The site on this bacterial transcriptional regulator posed a mixed chemical problem. Across a helix and the neighbouring strands, hydrophobic side chains lay among glutamates, so a binder had to cover nonpolar surface without stranding carboxylates away from water or hydrogen bond donors.

Target sequence: MDAVLIAKERTSLSEDAFYEIVVWQVPSPVPGSGHRFKYRLALVVRGECVLRYDNERGKGDHRHIGEREEPFAFTTLEALLTAFERDMERMLA

Starting nanobody sequence: QVQLVESGGGLVQAGGSLRLSCAASGIIFTLNYIAWYRQDPGKQRALVARILLSDFANYDDSVKGRFTISRDNAKNTVHLQMNSLKPEDTAVYYCNAIDIETWEEYWGQGTQVTVSS

Predicted complex (target, then binder):
Amino acid sequence: MDAVLIAKERTSLSEDAFYEIVVWQVPSPVPGSGHRFKYRLALVVRGECVLRYDNERGKGDHRHIGEREEPFAFTTLEALLTAFERDMERMLA
Amino acid sequence: QVQLVESGGGLVQAGGSLRLSCAASGIIFTLNYIAWYRQDPGKQRALVARILLSDFANYDDSVKGRFTISRDNAKNTVHLQMNSLKPEDTAVYYCNAIDIETWEEYWGQGTQVTVSS
């Protein structure tokens, strides 16, 4: 069974800013995460990724806010997306 | 069956206001990204406004400051308040929903907005 792309959304917020949401459903738990969603959520401002949520490359569920990198507790896709959205609002304020 | 039903369109003079509504059945809007799109004849639908799960909202530059998207979870509806309307806002407006649990996309049938000078 192969990974299935279930979400791909890219939206321009301004000339210099956009966000992207990519979510895959995978047949086996993602290494380091213990669940079957593989994802990359990013806010890009003036060509720089200033906010990122991902669980790729065996690092588990984590986020990058500016220069800080930290783990976060995954529960549901709704909670993941909501957390990303709230961080976006804060970063763009 | 999922249904999205738009209402509130019509004919209005330039400078006037309209409030579009989108009512859903068969889905619960709190688990959806919801948007308003417009379509001009012969063109693809274009995003006008989108509201995310946290109520973060994004707008096309041409409507910023004039249009406001909002969600009423108790009534399972989304609205587009359209102020300071211009003739170029004339289009068919569609409600769109993306269910974040299934990532299925739904569209309404559209409502005509006509702004006369």

All structures and outcomes here were computed, and none was measured in an assay. Numbering is sequential along each chain and follows no antibody scheme. Each variant carried substitutions in the nanobody and was compared with the baseline, the best design up to that point.

## Variant 1: Y33F and N58D

In CDR1, Y33 lay against target I21 and E85 and hydrogen bonded to the latter. In CDR2, N58 touched target L13 and bonded to the backbone of S12. Under Y33F and N58D, the predicted interface became far weaker, and no reliable pose emerged. Removing a donor and adding negative charge could each have hurt at this acidic site.

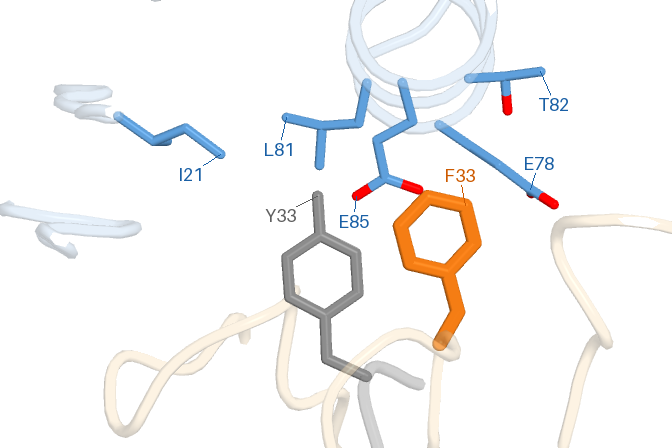
Y33F is shown near target I21 and E85, with the old side chain gray, the new one orange and target residues blue. Throughout, dashed lines are the polar contacts of just the one model drawn; the discussion ignores those that don't recur across predictions.

## Variant 2: L53F

L53F enlarged a CDR2 leucine that rested on target E78, L81 and E85, with a backbone hydrogen bond to E85. Predicted affinity went down sharply. The variant could not be placed with confidence, perhaps because the ring fitted poorly against the helix.

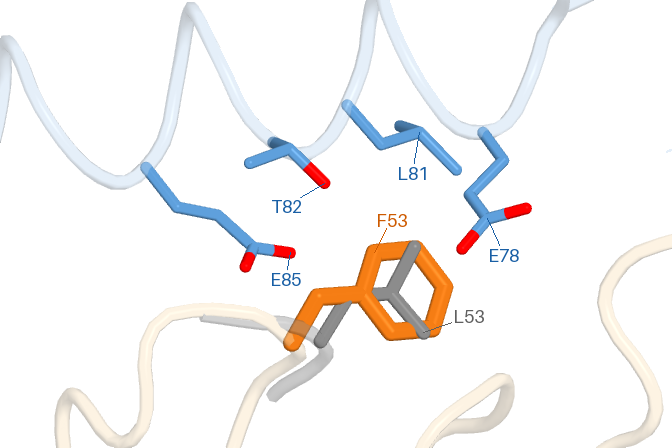
L53F is shown with target E78, L81, T82 and E85.

## Variant 3: E101N

E101N neutralized a CDR3 glutamate that had no consistent target contact. The prediction was that it strengthened binding, and it joined the baseline. The asparagine only grazed target I6 and L77, so the gain may have come from reduced repulsion near target E78 while the position stayed polar.

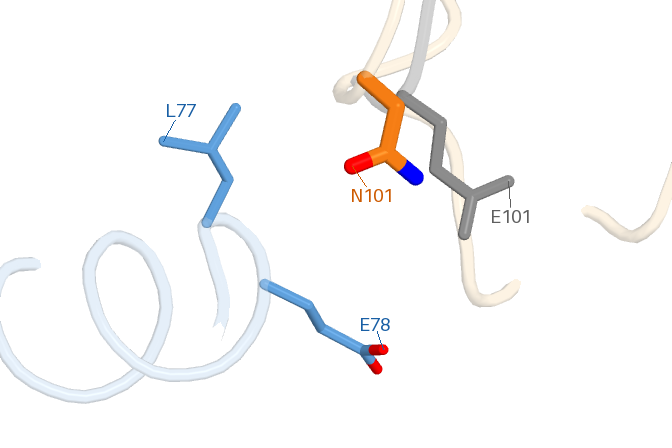
E101N is shown with target L77 and E78.

## Variant 4: L52I

L52I reshaped a CDR2 leucine lying against target E85. This binder was expected to bind far less avidly than the baseline, and it had no dependable pose. Isoleucine branches closer to the backbone than leucine, which may have distorted the loop.

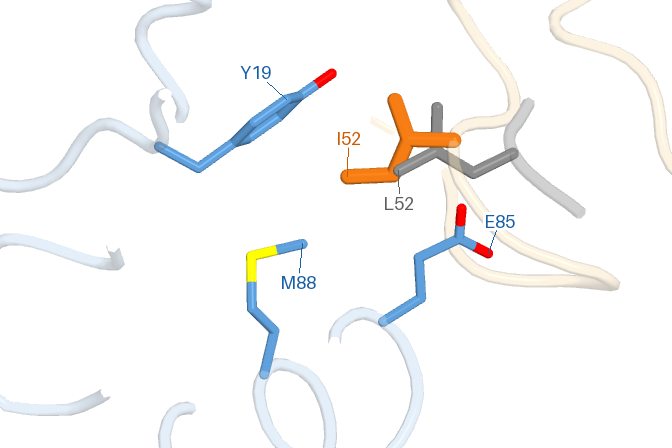
L52I is overlaid on the earlier pose, with target Y19, E85 and M88.

## Variant 5: L53F

L53F returned on the E101N baseline, where the leucine still met target E78, L81 and E85. The computed advantage went heavily to the baseline. Phenylalanine touched target E78, L81 and T82, and binder W103 reached target L81, but position 53 lost its packing and backbone bond with E85. The ring had probably shifted the loop.

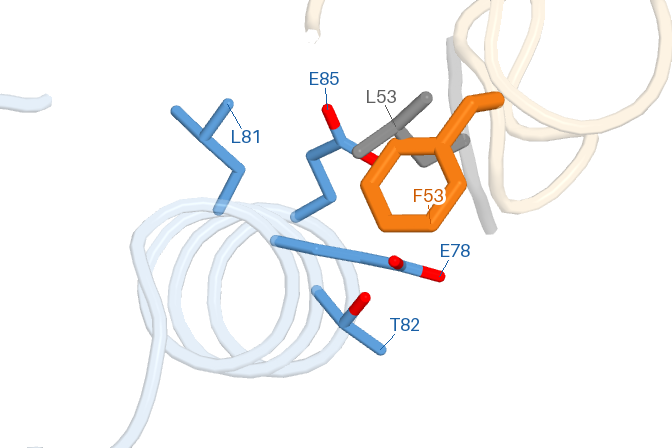
L53F is shown beside target E78, L81, T82 and E85.

## Variant 6: R50N and L53H

In CDR2, R50 formed a salt bridge with target E9, while L53 sat on the target helix. Under R50N and L53H, the modelled interface became much weaker, with no trustworthy pose. The lost positive charge, the polar ring replacing leucine, or both could have been responsible.

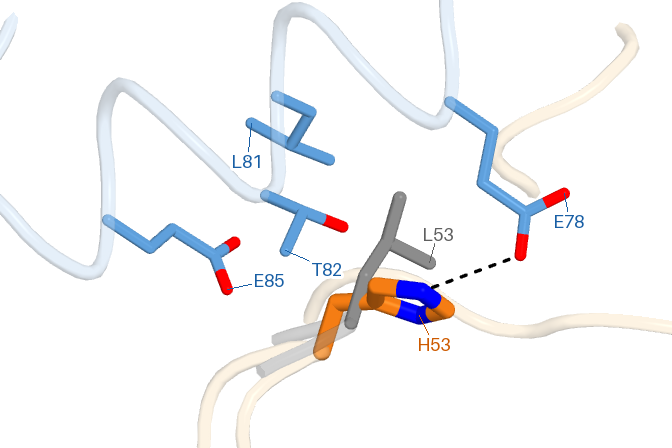
L53H is shown with target E78, L81, T82 and E85.

## Variant 7: N32H and N58Y

N32H altered a CDR1 residue without steady contacts, and N58Y replaced an asparagine touching target L13. Predicted affinity went up, and both substitutions were carried forward.

H32 remained unengaged, whereas Y58 spread across target T11, L13 and Y19 and hydrogen bonded to Y19. Binder K64 lost its bond to the target L13 backbone, and W103 left target I6. Tyrosine's broad ring plausibly suited the strand surface, but neither substitution could be credited alone.

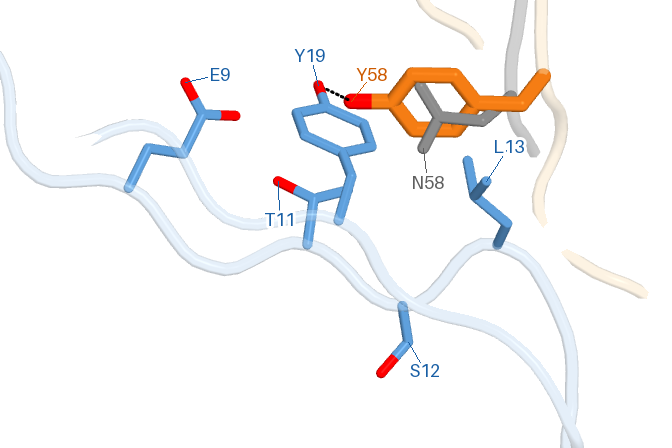
N58Y is shown with target T11, L13 and Y19.

## Variant 8: L53R

L53R put a positive charge where leucine had contacted target E78, L81 and E85. The calculations suggested that it greatly weakened binding, and they gave no convincing pose. Despite the nearby glutamates, compact nonpolar packing apparently mattered more than complementary charge.

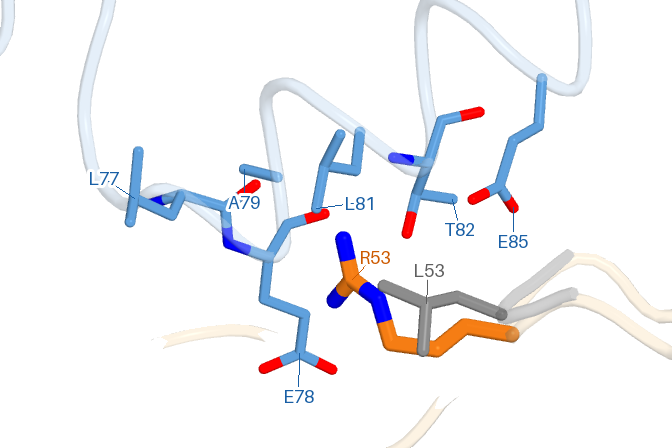
L53R is overlaid on the earlier pose, with target E78, L81 and E85.

## Variant 9: Y33F

Y33F alone removed the hydroxyl from a tyrosine that touched target I21 and hydrogen bonded to E85. The variant was expected to bind far less avidly than the baseline, and its placement was uncertain. Since the ring was retained, the missing bond to the carboxylate was the likely cause.

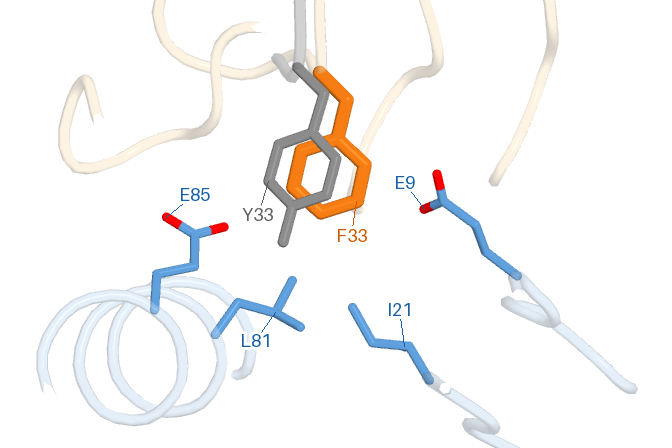
Y33F is shown with target E9, I21, L81 and E85.

## Variant 10: D55S and Y58N

D55S changed a CDR2 residue with no stable contact, and Y58N removed the ring covering target T11, L13 and Y19. Predicted binding was roughly a tie, and the baseline stayed. N58 touched only target L13, binder K64 regained its backbone partner there, and L53 left target L81. Either tyrosine contributed less than its contacts implied, or D55S offset its loss.

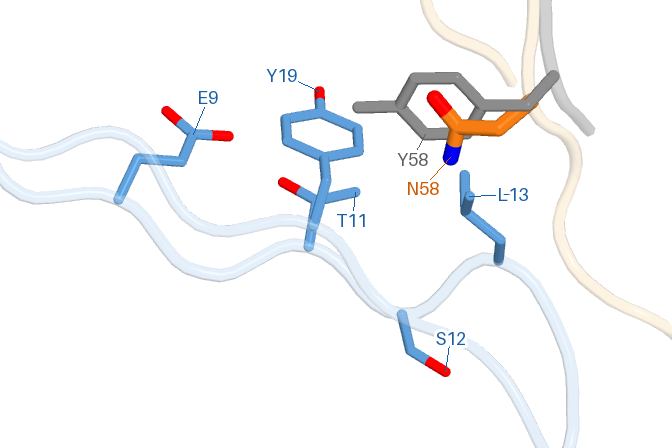
Y58N is shown with target T11, L13 and Y19.

## Variant 11: N101V

Binder N101 only brushed target I6 and L77. Under N101V, the predicted interface became far weaker. Valine grazed target I6, and binder W103 met target E9, but R50 lost its salt bridge to E9 and I100 left target L77. A nonpolar, branched residue may have rearranged CDR3.

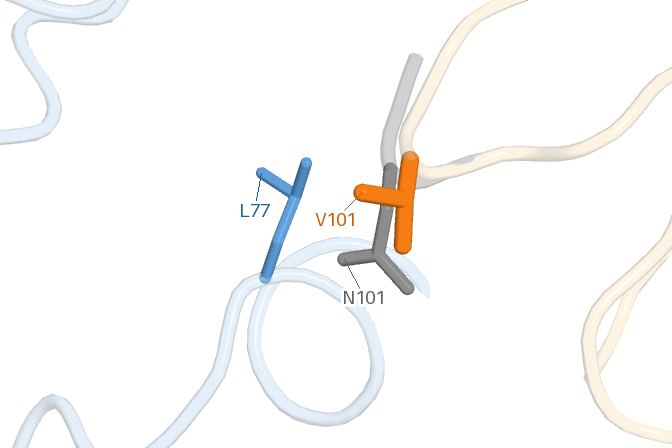
N101V is shown with target L77.

## Variant 12: D55G

D55G removed an acidic CDR2 side chain that had no lasting target contact. Predicted affinity rose, and the substitution entered the baseline.

Glycine made no steady contact either. Framework K64 regained its bond to the target L13 backbone, while Y33 left target I21 and L53 left target L81. These changes did not clearly explain the gain; less negative charge or a freer backbone might have helped.

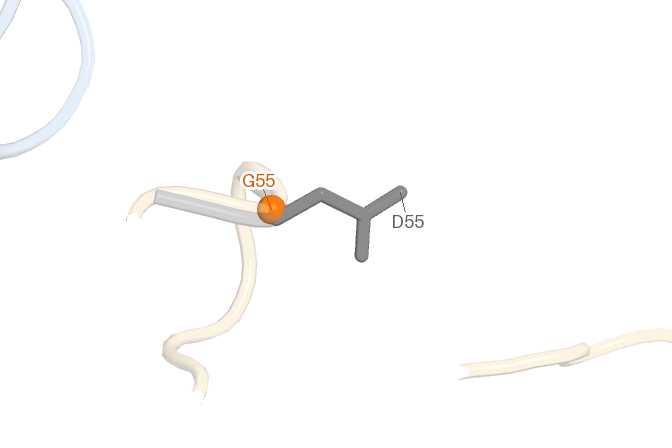
D55G is shown with no target residue close enough to be drawn.

## Variant 13: F56N and I100T

F56N replaced a CDR2 ring nestled among target L13, M88, E89 and L92, and I100T shortened a CDR3 residue on target L77, E78 and L81. The pair was predicted to weaken binding severely, and no reliable complex emerged. Smaller polar groups probably covered these largely hydrophobic patches poorly, though their effects were not separated.

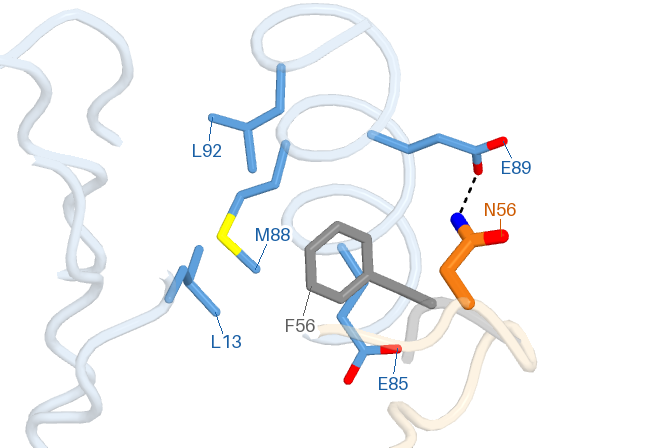
F56N is shown with target L13, M88, E89 and L92.

## Variant 14: Y58H

Y58H shrank the ring that lay across target T11, L13 and Y19. The variant was expected to bind about as avidly as the baseline and was not kept. Histidine lost target T11 but retained L13 and Y19, including the hydrogen bond, while binder Y33 and W103 gained target I21 and E9, respectively. A smaller polar ring seemed sufficient.

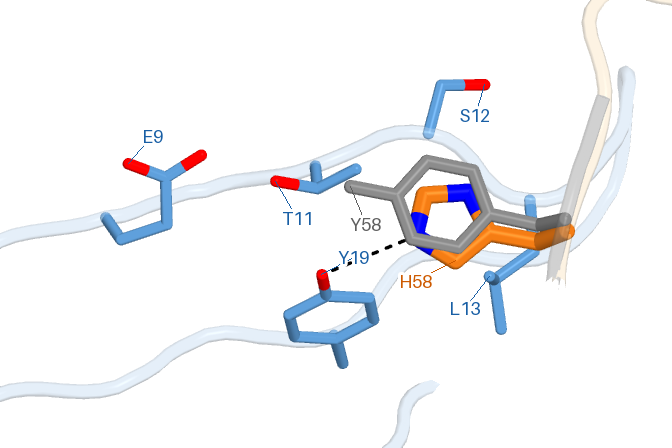
Y58H is shown with target T11, L13 and Y19.

## Variant 15: F56A

F56A deleted the ring linking target L13 on a strand with M88, E89 and L92 on the helix. The computed advantage lay strongly with the baseline, and the variant had no credible pose. A methyl group presumably left this hydrophobic junction unfilled.

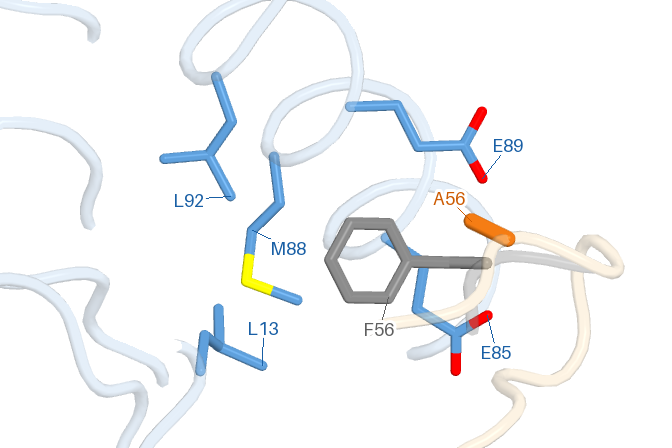
F56A is shown with target L13, M88, E89 and L92.

## Variant 16: S54N and N101A

In CDR2, S54 held target E85 through side-chain and backbone hydrogen bonds, while N101 in CDR3 skimmed target I6 and L77. Under S54N and N101A, the modelled interface became much weaker.

N54 touched target T82, E85 and R86 but kept only the backbone bond. A101 retained the glancing contacts, and binder W103 met target E9. Losing the serine hydroxyl was a plausible cause, but so was losing polarity at position 101.

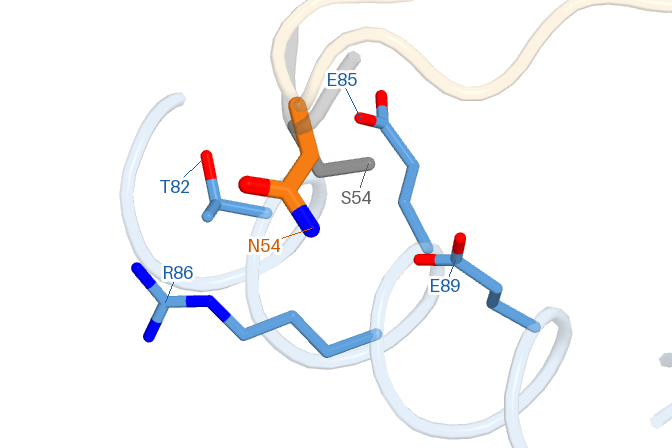
S54N is shown with target T82, E85, R86 and E89.

## Variant 17: Y33V and L52I

Y33V and L52I changed residues that both pressed against target E85, the tyrosine also donating a hydrogen bond. Predicted affinity fell steeply, with no dependable pose. Both probably contributed, since L52I and removal of the Y33 hydroxyl had each been costly alone.

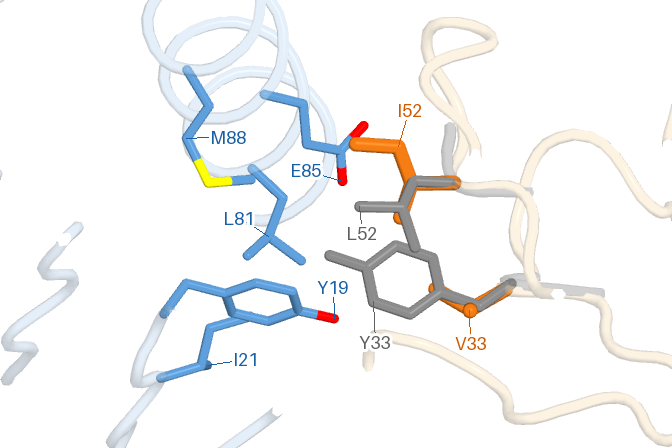
L52I and Y33V are overlaid on the earlier pose, with target Y19, I21 and E85.

## Variant 18: I100W

I100W introduced an indole where isoleucine had rested on target L77, E78 and L81. The prediction was that it greatly weakened binding, and the variant could not be positioned reliably. Tryptophan was probably too bulky for this part of the helix.

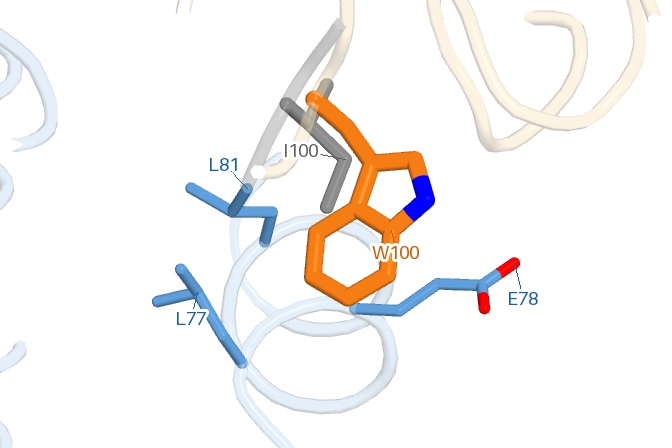
I100W is shown with target L77, E78 and L81.

## What the predictions favored

The best design was variant 12, which carried N32H, D55G, N58Y and E101N and was predicted to bind far better than the starting nanobody.

Final sequence: QVQLVESGGGLVQAGGSLRLSCAASGIIFTLHYIAWYRQDPGKQRALVARILLSGFAYYDDSVKGRFTISRDNAKNTVHLQMNSLKPEDTAVYYCNAIDINTWEEYWGQGTQVTVSS

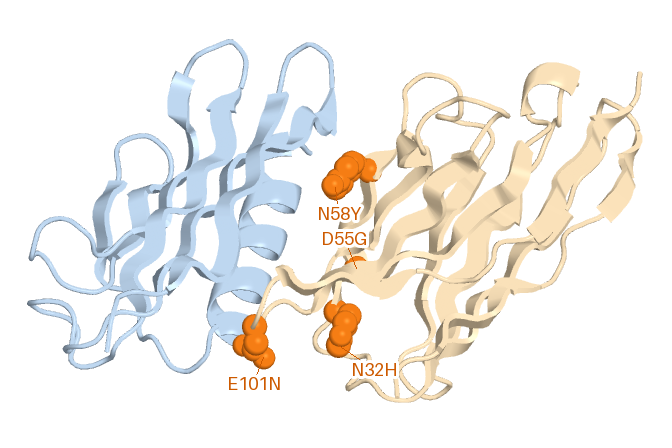
The final complex is shown with the target pale blue, the binder pale orange and the side chains that differ from the start as orange spheres.

The predictions favored a binder organized around target E85, with hydroxyl donors at Y33 and S54 and leucines at 52 and 53. On either side, they favored aromatic F56 against target L13, M88 and L92, and medium-sized, aliphatic I100 against target L77 and L81. Binder position 58 was more tolerant, with tyrosine or histidine bonding to target Y19.

At the margins, they favored replacing the binder's acids with glycine at 55 and asparagine at 101. They argued against valine at 101, isoleucine at 52, a ring or a charge at 53, tryptophan at 100, and loss of the Y33 hydroxyl or the F56 ring.